The target is a peptidase M23 domain-containing protein.

Target sequence: MIFQKPFIELNSIPDYTHPGGFAYQRKNHIHEGVDLYCKNKEPVFTMLSGKVVNIIKDFTGPGCGTPWWNKTSAIVIEDVFGVWVYGEILVGNWINIGDTVPAGTCIGRVEQVLKKNKGRPMSMLHVERYTKGTTNSIGLWQLNTSRPENLLDPTPLLRRIINE

Starting sequence of the minibinder: MSAAEKLREIIEEWIDIARSSGRKEINAVLPKEASELTKREIEEIFREVFERNGVKMEISEEGFPNRVKAVFKNGRLIFITENMKGRKFRKR

Co-folded model of the target and the binder:
Amino acid sequence: MIFQKPFIELNSIPDYTHPGGFAYQRKNHIHEGVDLYCKNKEPVFTMLSGKVVNIIKDFTGPGCGTPWWNKTSAIVIEDVFGVWVYGEILVGNWINIGDTVPAGTCIGRVEQVLKKNKGRPMSMLHVERYTKGTTNSIGLWQLNTSRPENLLDPTPLLRRIINE
Amino acid sequence: MSAAEKLREIIEEWIDIARSSGRKEINAVLPKEASELTKREIEEIFREVFERNGVKMEISEEGFPNRVKAVFKNGRLIFITENMKGRKFRKR
Repeated sequence: MIFQKPFIELNSIPDYTHPGGFAYQRKNHIHEGVDLYCKNKEPVFTMLSGKVVNIIKDFTGPGCGTPWWNKTSAIVIEDVFGVWVYGEILVGNWINIGDTVPAGTCIGRVEQVLKKNKGRPMSMLHVERYTKGTTNSIGLWQLNTSRPENLLDPTPLLRRIINE
Repeated sequence: MSAAEKLREIIEEWIDIARSSGRKEINAVLPKEASELTKREIEEIFREVFERNGVKMEISEEGFPNRVKAVFKNGRLIFITENMKGRKFRKR
């Protein structure tokens, strides 16, 4: 199987002890995926070959609709072992649901969620991993609830991807 | 916006992505609107936009369908457009 980094300058994967790590207990939710910190507008590439099964046009966090918040999108791509959600991006307008895409296909650019600098890094690619057949992000993993059955920890696979 | 105009904008974006990504090779897929154009029209649009941007173009008659590849060779950016087999195009 051929893996590709989603962007070149990806050298470390946050774990559960960091707010960007999977299953980190945030103030209002449990972190549903992994945040891969990068510059705003970083081009994003598919990590595995797959089929585009969904494009989520309103993939925004709890600040949606405020003047400080950019609307972002997500793309959902099913591969032979599971499903990736690539979130916090502007999906390229050349991408369509049903497309088959090889690994290393350009799918868009990171879209910074906050319009104004709050004194911390604000740009990331948000990725989630799911079991095959999943077509949508869960959106929110509520505090004090068990992990949804179809939600997987992306961290082991991401560590494999950055070492290839 | 016409299919041709959309394709021109997309190729401009792909060139910018290729130049900013740090990758030696990228893949892209043609938009669905390309099915509204003939193969000749698509190739002329690629050639037009690539010449305008100083990008070398190579067309393969044996390539895979619906894929565009960009590579760096000898410090120059080169886009290789495959022969687009398997993608529906307007016949004439």

The structures and effects described here are predictions from a structural model, and none has been verified by measurement.

## Mutant 1: positions 27 and 32

Binding-wise, the mutant combining Asn27 to Arg and Lys32 to Arg is predicted to be essentially unchanged from its parent, the starting design, which is retained. Asn27, in the binder's first strand, lies against the target's Pro102 and Thr105, hydrogen-bonds to the backbone of Ala103, and pairs backbone to backbone with Gly104 and Cys106. Arg27 keeps only the Pro102 contact and the Cys106 pairing, and the binder's Arg23 loses its hydrogen bond to the target's Gln4. In the second helix, Arg32 rests on the target's Asn96 as lysine does. The lost contacts appear dispensable, although the two mutations could offset each other.

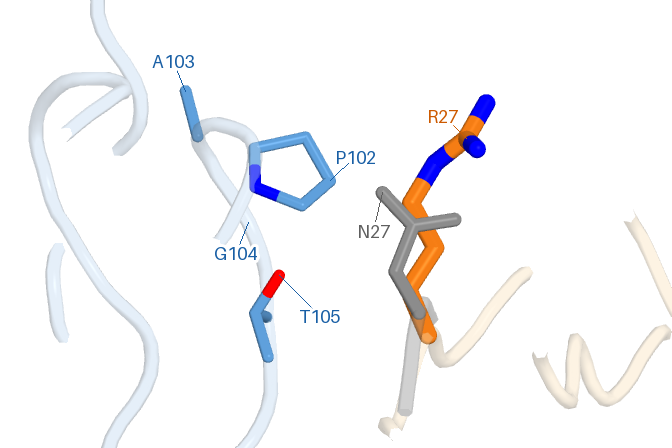
Asn27 to Arg beside the target's Pro102, Ala103, Gly104 and Thr105, with the old side chain in gray, the new one in orange and target residues in blue. The close-ups each come from a single predicted structure, whose polar contacts are dashed; a bond that most other predictions lack is treated as absent in the text.

## Mutant 2: positions 10 and 13

With Ile10 to Leu and Glu13 to Tyr, affinity probably sinks far below the parent's, according to the model. Both positions lie in the first helix. Ile10 sits against the target's Asn93 and Trp94, while Glu13 touches Trp94 and forms a salt bridge with the target's Arg109. The mutant has no reliable binding pose. Tyrosine lacks the charge for the salt bridge and leucine reshapes a hydrophobic contact, so either could be responsible.

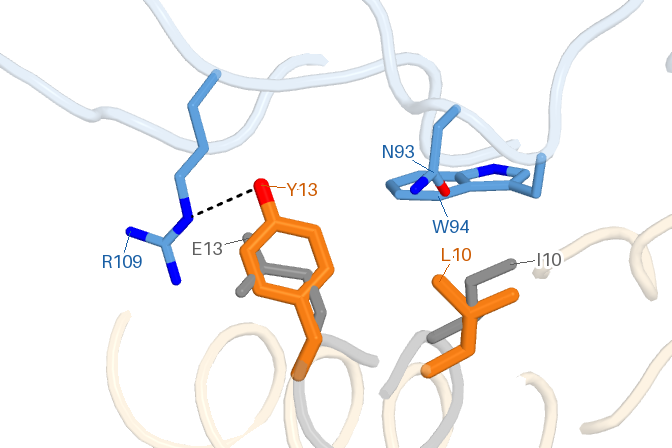
Glu13 to Tyr and Ile10 to Leu, with the target's Asn93, Trp94 and Arg109.

## Mutant 3: position 14

When Trp14 to Tyr is tried, modelled binding drops steeply. Both aromatic side chains reach from the first helix to the target's Trp94, so the contacts alone do not explain the loss. The larger indole ring may cover Trp94 more fully or support the binder's own fold better.

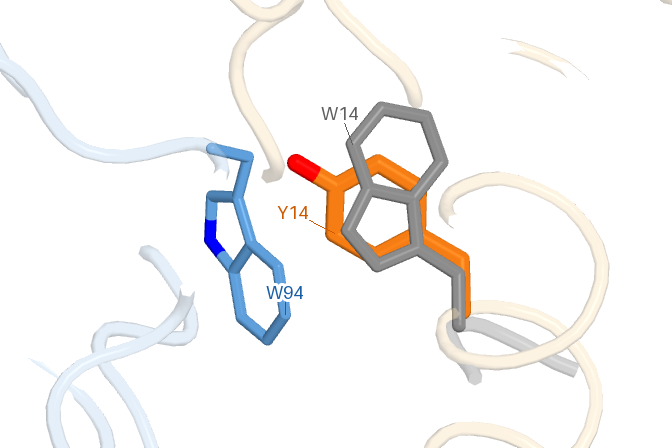
Trp14 to Tyr next to the target's Trp94.

## Mutant 4: positions 17 and 30

The model suggests that Ile17 to Leu with Leu30 to Lys leaves affinity much lower than before. Ile17, in the first helix, fits against a hydrophobic patch formed by the target's Pro43, Trp94 and Cys106, whereas the binder's loop residue Leu30 only grazes Trp94. The mutant cannot be placed on the target with confidence. Altered branching at position 17 may spoil the fit, or the charge at position 30 may disturb nearby nonpolar packing.

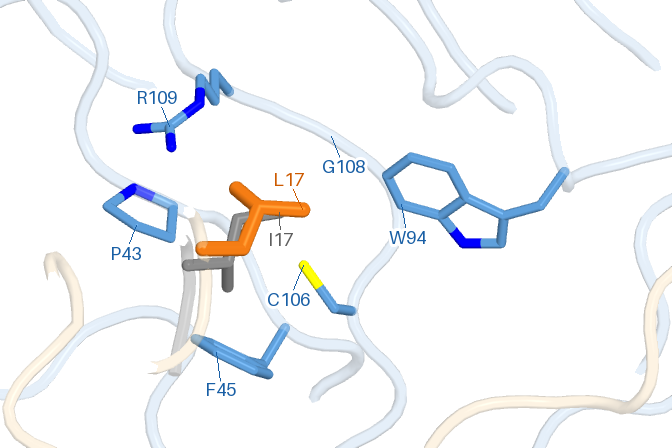
Ile17 to Leu among the target's Pro43, Phe45, Trp94, Cys106, Gly108 and Arg109.

## Mutant 5: positions 3 and 92

Ala3 to Val with Arg92 to Asp renders the binder more potent in the prediction, and this mutant becomes the parent. Neither position, one early in the first helix and the other at the C-terminus, makes steady contact with the target before or after. The binder's Lys32 does gain a backbone hydrogen bond to the target's Asn96. The benefit is presumably indirect and cannot be assigned to either mutation.

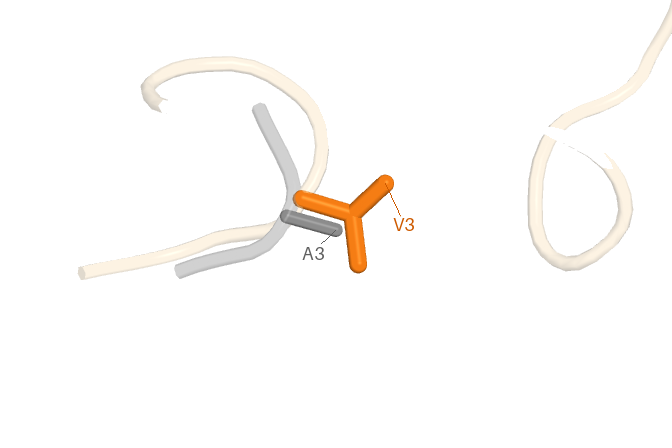
Ala3 to Val, with no target residue close enough to be drawn.

## Mutant 6: positions 17 and 29

The mutant carrying Ile17 to Gly and Val29 to Thr is expected to lose much of its affinity. In this parent, Ile17 touches the target's Pro43, Phe45, Trp94 and Cys106, and Val29, in the first strand, brushes Trp94 and neighboring residues. No dependable pose emerges for the mutant. Glycine removes the side chain from the hydrophobic patch and tends to weaken helices, while threonine adds a hydroxyl at a formerly nonpolar site. Both may contribute.

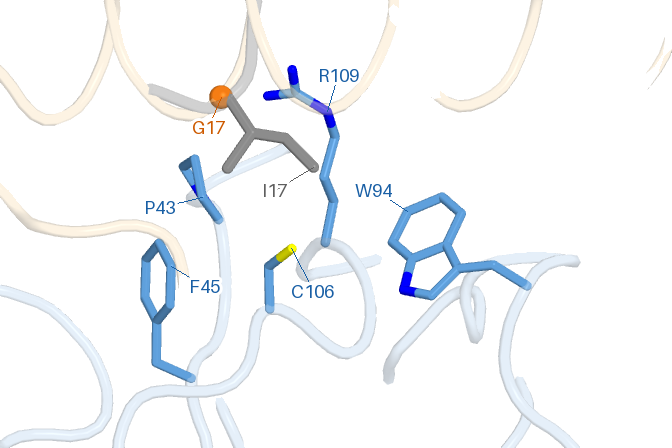
Ile17 to Gly, with the mutant laid onto the earlier design's pose beside the target's Pro43, Phe45, Trp94, Cys106 and Arg109.

## Mutant 7: position 31

In predicted binding, the Pro31 to Gly mutant is impaired. Pro31, in the loop before the second helix, leans on the target's Trp94, but glycine makes no lasting contact. The backbone hydrogen bond from the binder's Lys32 to the target's Asn96 also disappears, although the binder's Phe64 now meets the target's Pro102. Proline likely supplies both a nonpolar surface and rigidity to this loop.

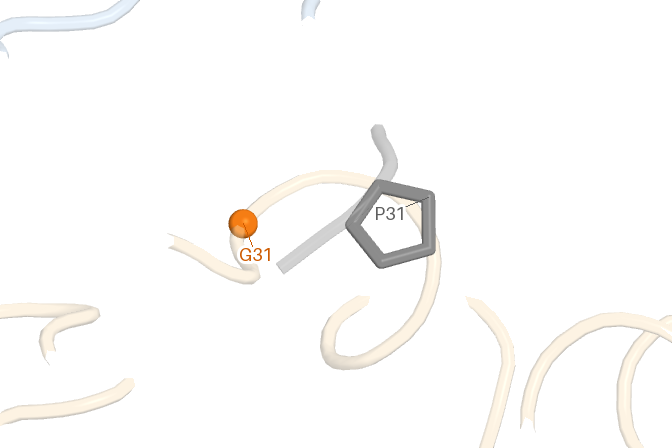
Pro31 to Gly, with the old binder laid onto the new pose and no target residue near enough to be drawn.

## Mutant 8: position 81

The computed affinity of the Thr81 to Leu mutant probably rises above the parent's, and the mutation is carried forward. Position 81, in the fourth strand, has no steady contact with the target as either residue. However, the binder's loop residue Phe64 now settles against the target's Thr100, Val101 and Pro102. The more hydrophobic leucine may adjust the binder's internal packing so that this ring extends the interface.

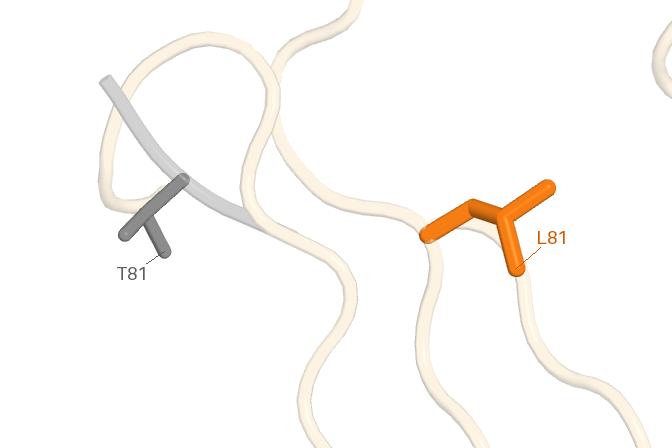
Thr81 to Leu, with the old binder laid onto the new pose and no target residue within drawing range.

## Mutant 9: position 10

Trying Ile10 to Leu alone makes binding fall sharply, per the model. Leucine still reaches the target's Trp94 but loses Asn93. Contacts also vanish between the binder's Lys6 and the target's Asn93, the binder's Asn27 and the target's Gly104, and the binder's Phe64 and the target's Thr100. Because the two side chains are isomers, shape is the likely cause. This mutation could by itself account for the loss in mutant 2, leaving the effect of Tyr13 unresolved.

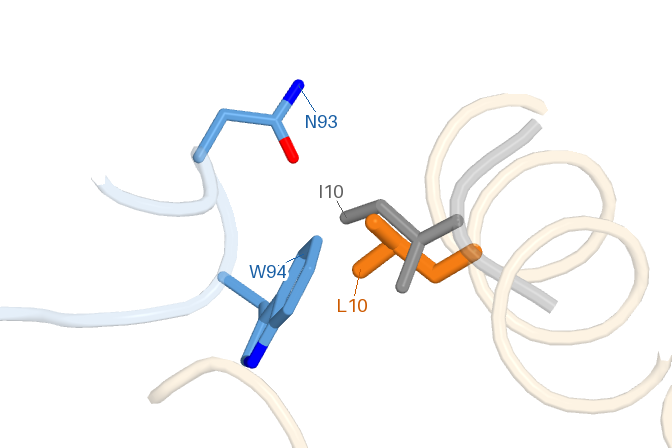
Ile10 to Leu beside the target's Asn93 and Trp94.

## Mutant 10: positions 21 and 26

The model indicates that Ser21 to Tyr with Ile26 to Tyr leaves affinity far lower than before. Ser21, in the loop after the first helix, and Ile26, in the first strand, both touch the target's Phe45. Tyr21 additionally reaches the target's Ile8, Glu42 and Pro43, hydrogen-bonding to Glu42 and the Ile8 backbone, and Tyr26 adds Cys106. Meanwhile, the binder's Ile17 loses the target's Phe45 and Cys106 and meets Arg109. One or both rings may crowd Ile17 out of its patch, at a cost the new contacts do not repay.

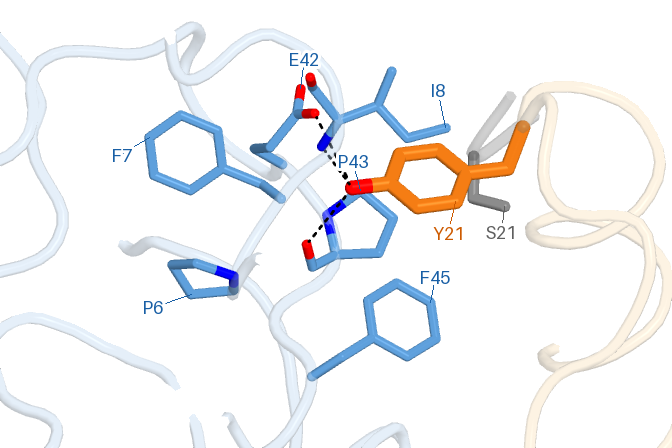
Ser21 to Tyr with the target's Pro6, Phe7, Ile8, Glu42, Pro43 and Phe45.

## Mutant 11: positions 20, 28, 33 and 84

Together, Ser20 to Asn, Ala28 to Leu, Glu33 to Asp and Met84 to Leu are predicted to make the binder more potent, and all pass into the new parent. In the first strand, Ala28 skims the target's Thr105, while Leu28 also lightly touches Trp94 and Cys106. Asp33, in the second helix, gives up a faint contact with the target's Asn96, and positions 20 and 84 have no steady target contact in either form. The binder's Ile17 loses the target's Phe45. Leu28 may add useful nonpolar surface, but no single mutation can be credited.

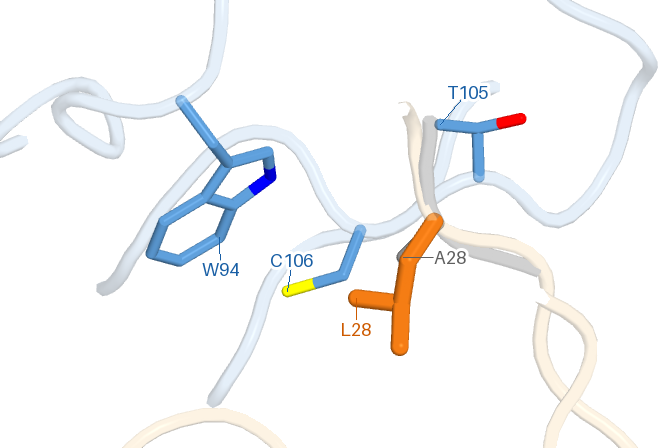
Ala28 to Leu near the target's Trp94, Thr105 and Cys106.

## Mutant 12: positions 10, 17, 23 and 31

The mutant with Ile10 to Val, Ile17 to Tyr, Arg23 to Leu and Pro31 to Ile will, by prediction, lose a great deal of affinity. In the parent, Ile10, Ile17 and Pro31 all bear on the target's Trp94. The loop residue Arg23 hydrogen-bonds to the target's Gln4 and Lys5 backbone and lies across Ile8 and Phe45. The model finds no convincing pose for the mutant. Reshaping the packing around Trp94 while removing those hydrogen bonds plausibly explains this, though the contributions cannot be separated.

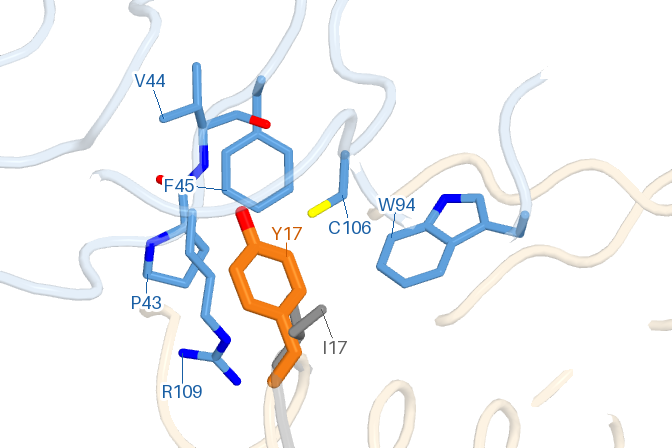
Ile17 to Tyr, with the mutant laid onto the earlier design's pose beside the target's Pro43, Val44, Phe45, Trp94, Cys106 and Arg109.

## Mutant 13: position 26

As far as modelled binding goes, the Ile26 to Arg mutant is severely impaired. Arginine still touches the target's Phe45, and the binder's Val29 even gains a contact with the target's Val101, so the contacts offer no direct explanation. A compact, β-branched hydrophobe probably suits this strand position better than a long, charged side chain, which would also fit the result with tyrosine in mutant 10.

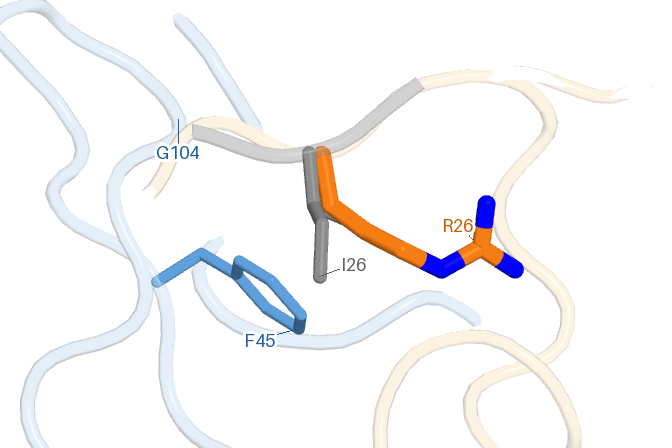
Ile26 to Arg beside the target's Phe45 and Gly104.

## Mutant 14: position 57

With Met57 to Leu, predicted affinity probably stays level with that of the parent, which is kept. This second-strand position makes no steady contact with the target as either residue, and exchanging one hydrophobe for another of similar size apparently leaves the interface undisturbed.

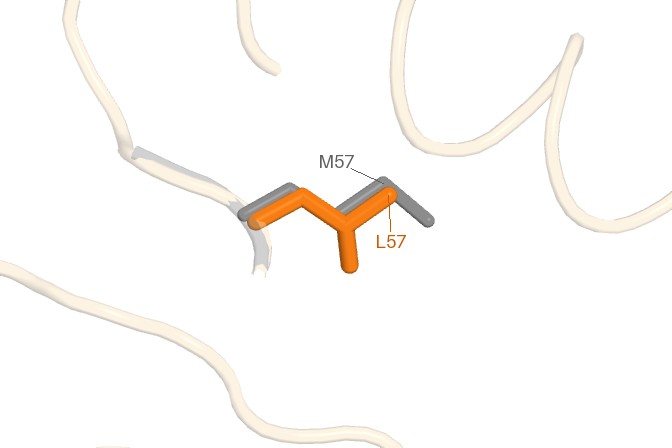
Met57 to Leu, with no target residue close enough to appear.

## Mutant 15: position 21

When Ser21 to Pro is tried, computed binding drops. Serine rests against the target's Phe45, whereas proline only grazes Ile8. The binder's Phe64 also loses the target's Thr100 and Val101. Proline restricts the backbone and lacks an amide hydrogen, so it may reshape the loop and shift how the binder sits.

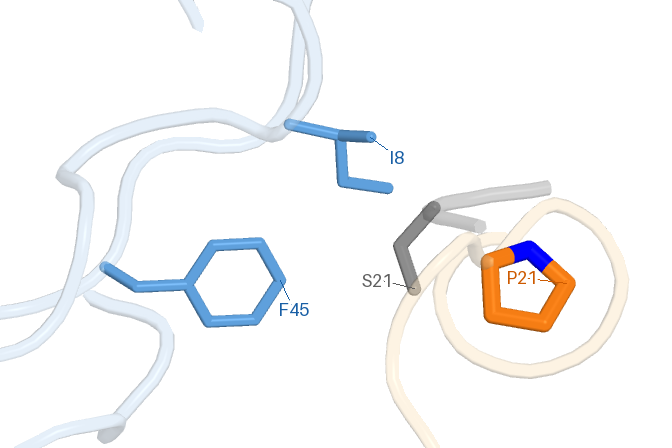
Ser21 to Pro near the target's Ile8 and Phe45.

## Mutant 16: position 23

The model suggests that Arg23 to Tyr leaves affinity about where it was, and the parent stands. Like arginine, tyrosine hydrogen-bonds to the target's Gln4 and Lys5 backbone and lies against Ile8 and Phe45. It adds packing with Gln4 and Phe7, and hydrogen bonds to the backbone of Phe7 and Ile8, without evident benefit. Positive charge thus seems unnecessary here, perhaps because both side chains offer a flat surface with a polar tip.

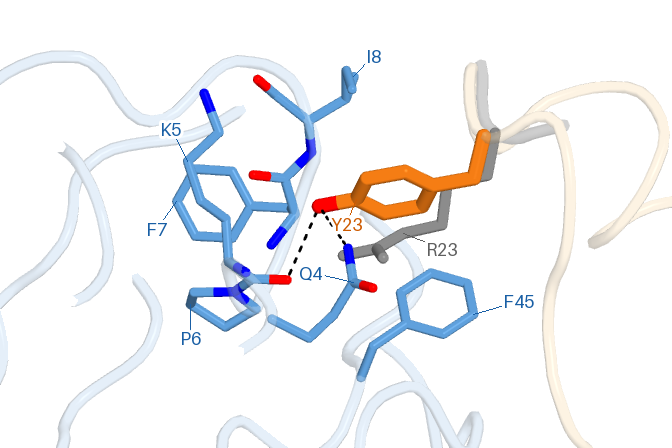
Arg23 to Tyr with the target's Gln4, Lys5, Pro6, Phe7, Ile8 and Phe45.

## Mutant 17: positions 21 and 27

Ser21 to Pro with Asn27 to Lys renders the binder less potent in the model. Pro21 again trades the target's Phe45 for a light touch on Ile8, and the binder's Phe64 loses the target's Val101. Lys27 no longer lies against the target's Gly104 but preserves the hydrogen bonds to Ala103, Gly104 and Cys106. Since proline alone gives a comparable loss, it is the likelier cause.

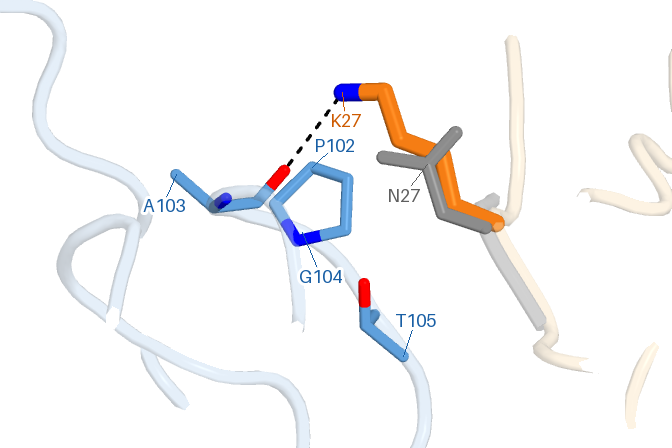
Asn27 to Lys beside the target's Pro102, Ala103, Gly104 and Thr105.

## Mutant 18: positions 13, 17, 26 and 27

The mutant combining Glu13 to Lys, Ile17 to Met, Ile26 to Thr and Asn27 to Thr is expected to lose affinity heavily. It has no trustworthy pose. Lys13 would put a positive charge opposite the target's Arg109, Met17 would bring a flexible chain to the patch around Trp94, and Thr26 would place a hydroxyl by Phe45. Thr27 changes the residue that pairs with Gly104 and Cys106. Any of these may contribute.

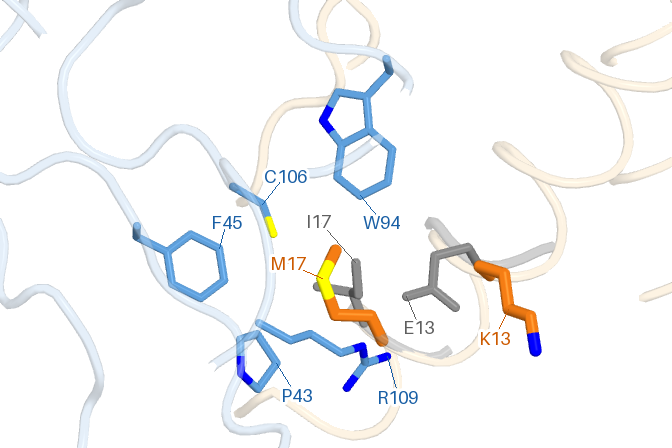
Ile17 to Met and Glu13 to Lys, with the mutant laid onto the earlier design's pose beside the target's Pro43, Phe45, Trp94, Cys106 and Arg109.

## The resulting design

The best design is mutant 11, which carries Ala3 to Val, Ser20 to Asn, Ala28 to Leu, Glu33 to Asp, Thr81 to Leu, Met84 to Leu and Arg92 to Asp. It is predicted to bind far better than the starting design, and its interface is modelled with confidence.

Final sequence: MSVAEKLREIIEEWIDIARNSGRKEINLVLPKDASELTKREIEEIFREVFERNGVKMEISEEGFPNRVKAVFKNGRLIFILENLKGRKFRKD

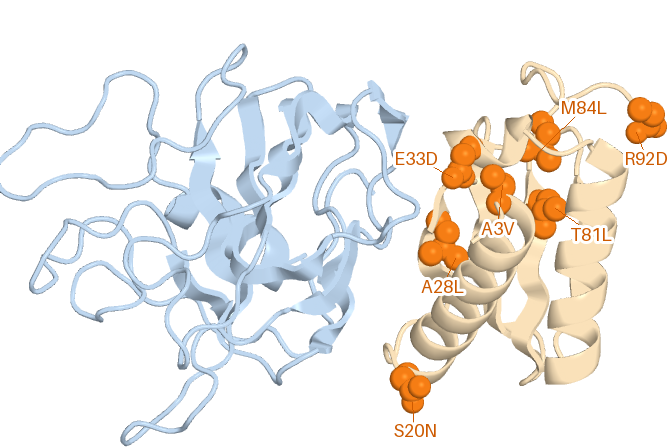
The whole final complex, with the target in pale blue, the binder in pale orange and side chains that differ from the start as orange spheres.

## What the target asks of a binder

The predictions favor closely fitted nonpolar packing around the target's Trp94 and Phe45. On the binder, this means isoleucine at positions 10 and 26, tryptophan at 14 and proline at 31, each supported by a single mutation. Ile17 appears equally central, although it is only ever changed alongside other residues. Small, flexible serine suits position 21.

Around this core, the modelled interface retains the binder's acidic Glu13 and Asp16 opposite the target's Arg109, although their individual importance is untested. Binder position 23 accepts arginine or tyrosine, each able to pack and hydrogen-bond near the target's N-terminus. Position 27 seems tolerant, with backbone pairing to the target's Cys106 persisting for asparagine, arginine and lysine.

The predictions disfavor even conservative substitutions against Trp94, a positive charge at binder position 26, proline at 21, glycine at 31 and paired tyrosines beside Phe45. They favor leaving the core intact and refining positions with little or no direct contact, as with Leu81, which appears to bring the binder's Phe64 onto the target's Thr100, Val101 and Pro102.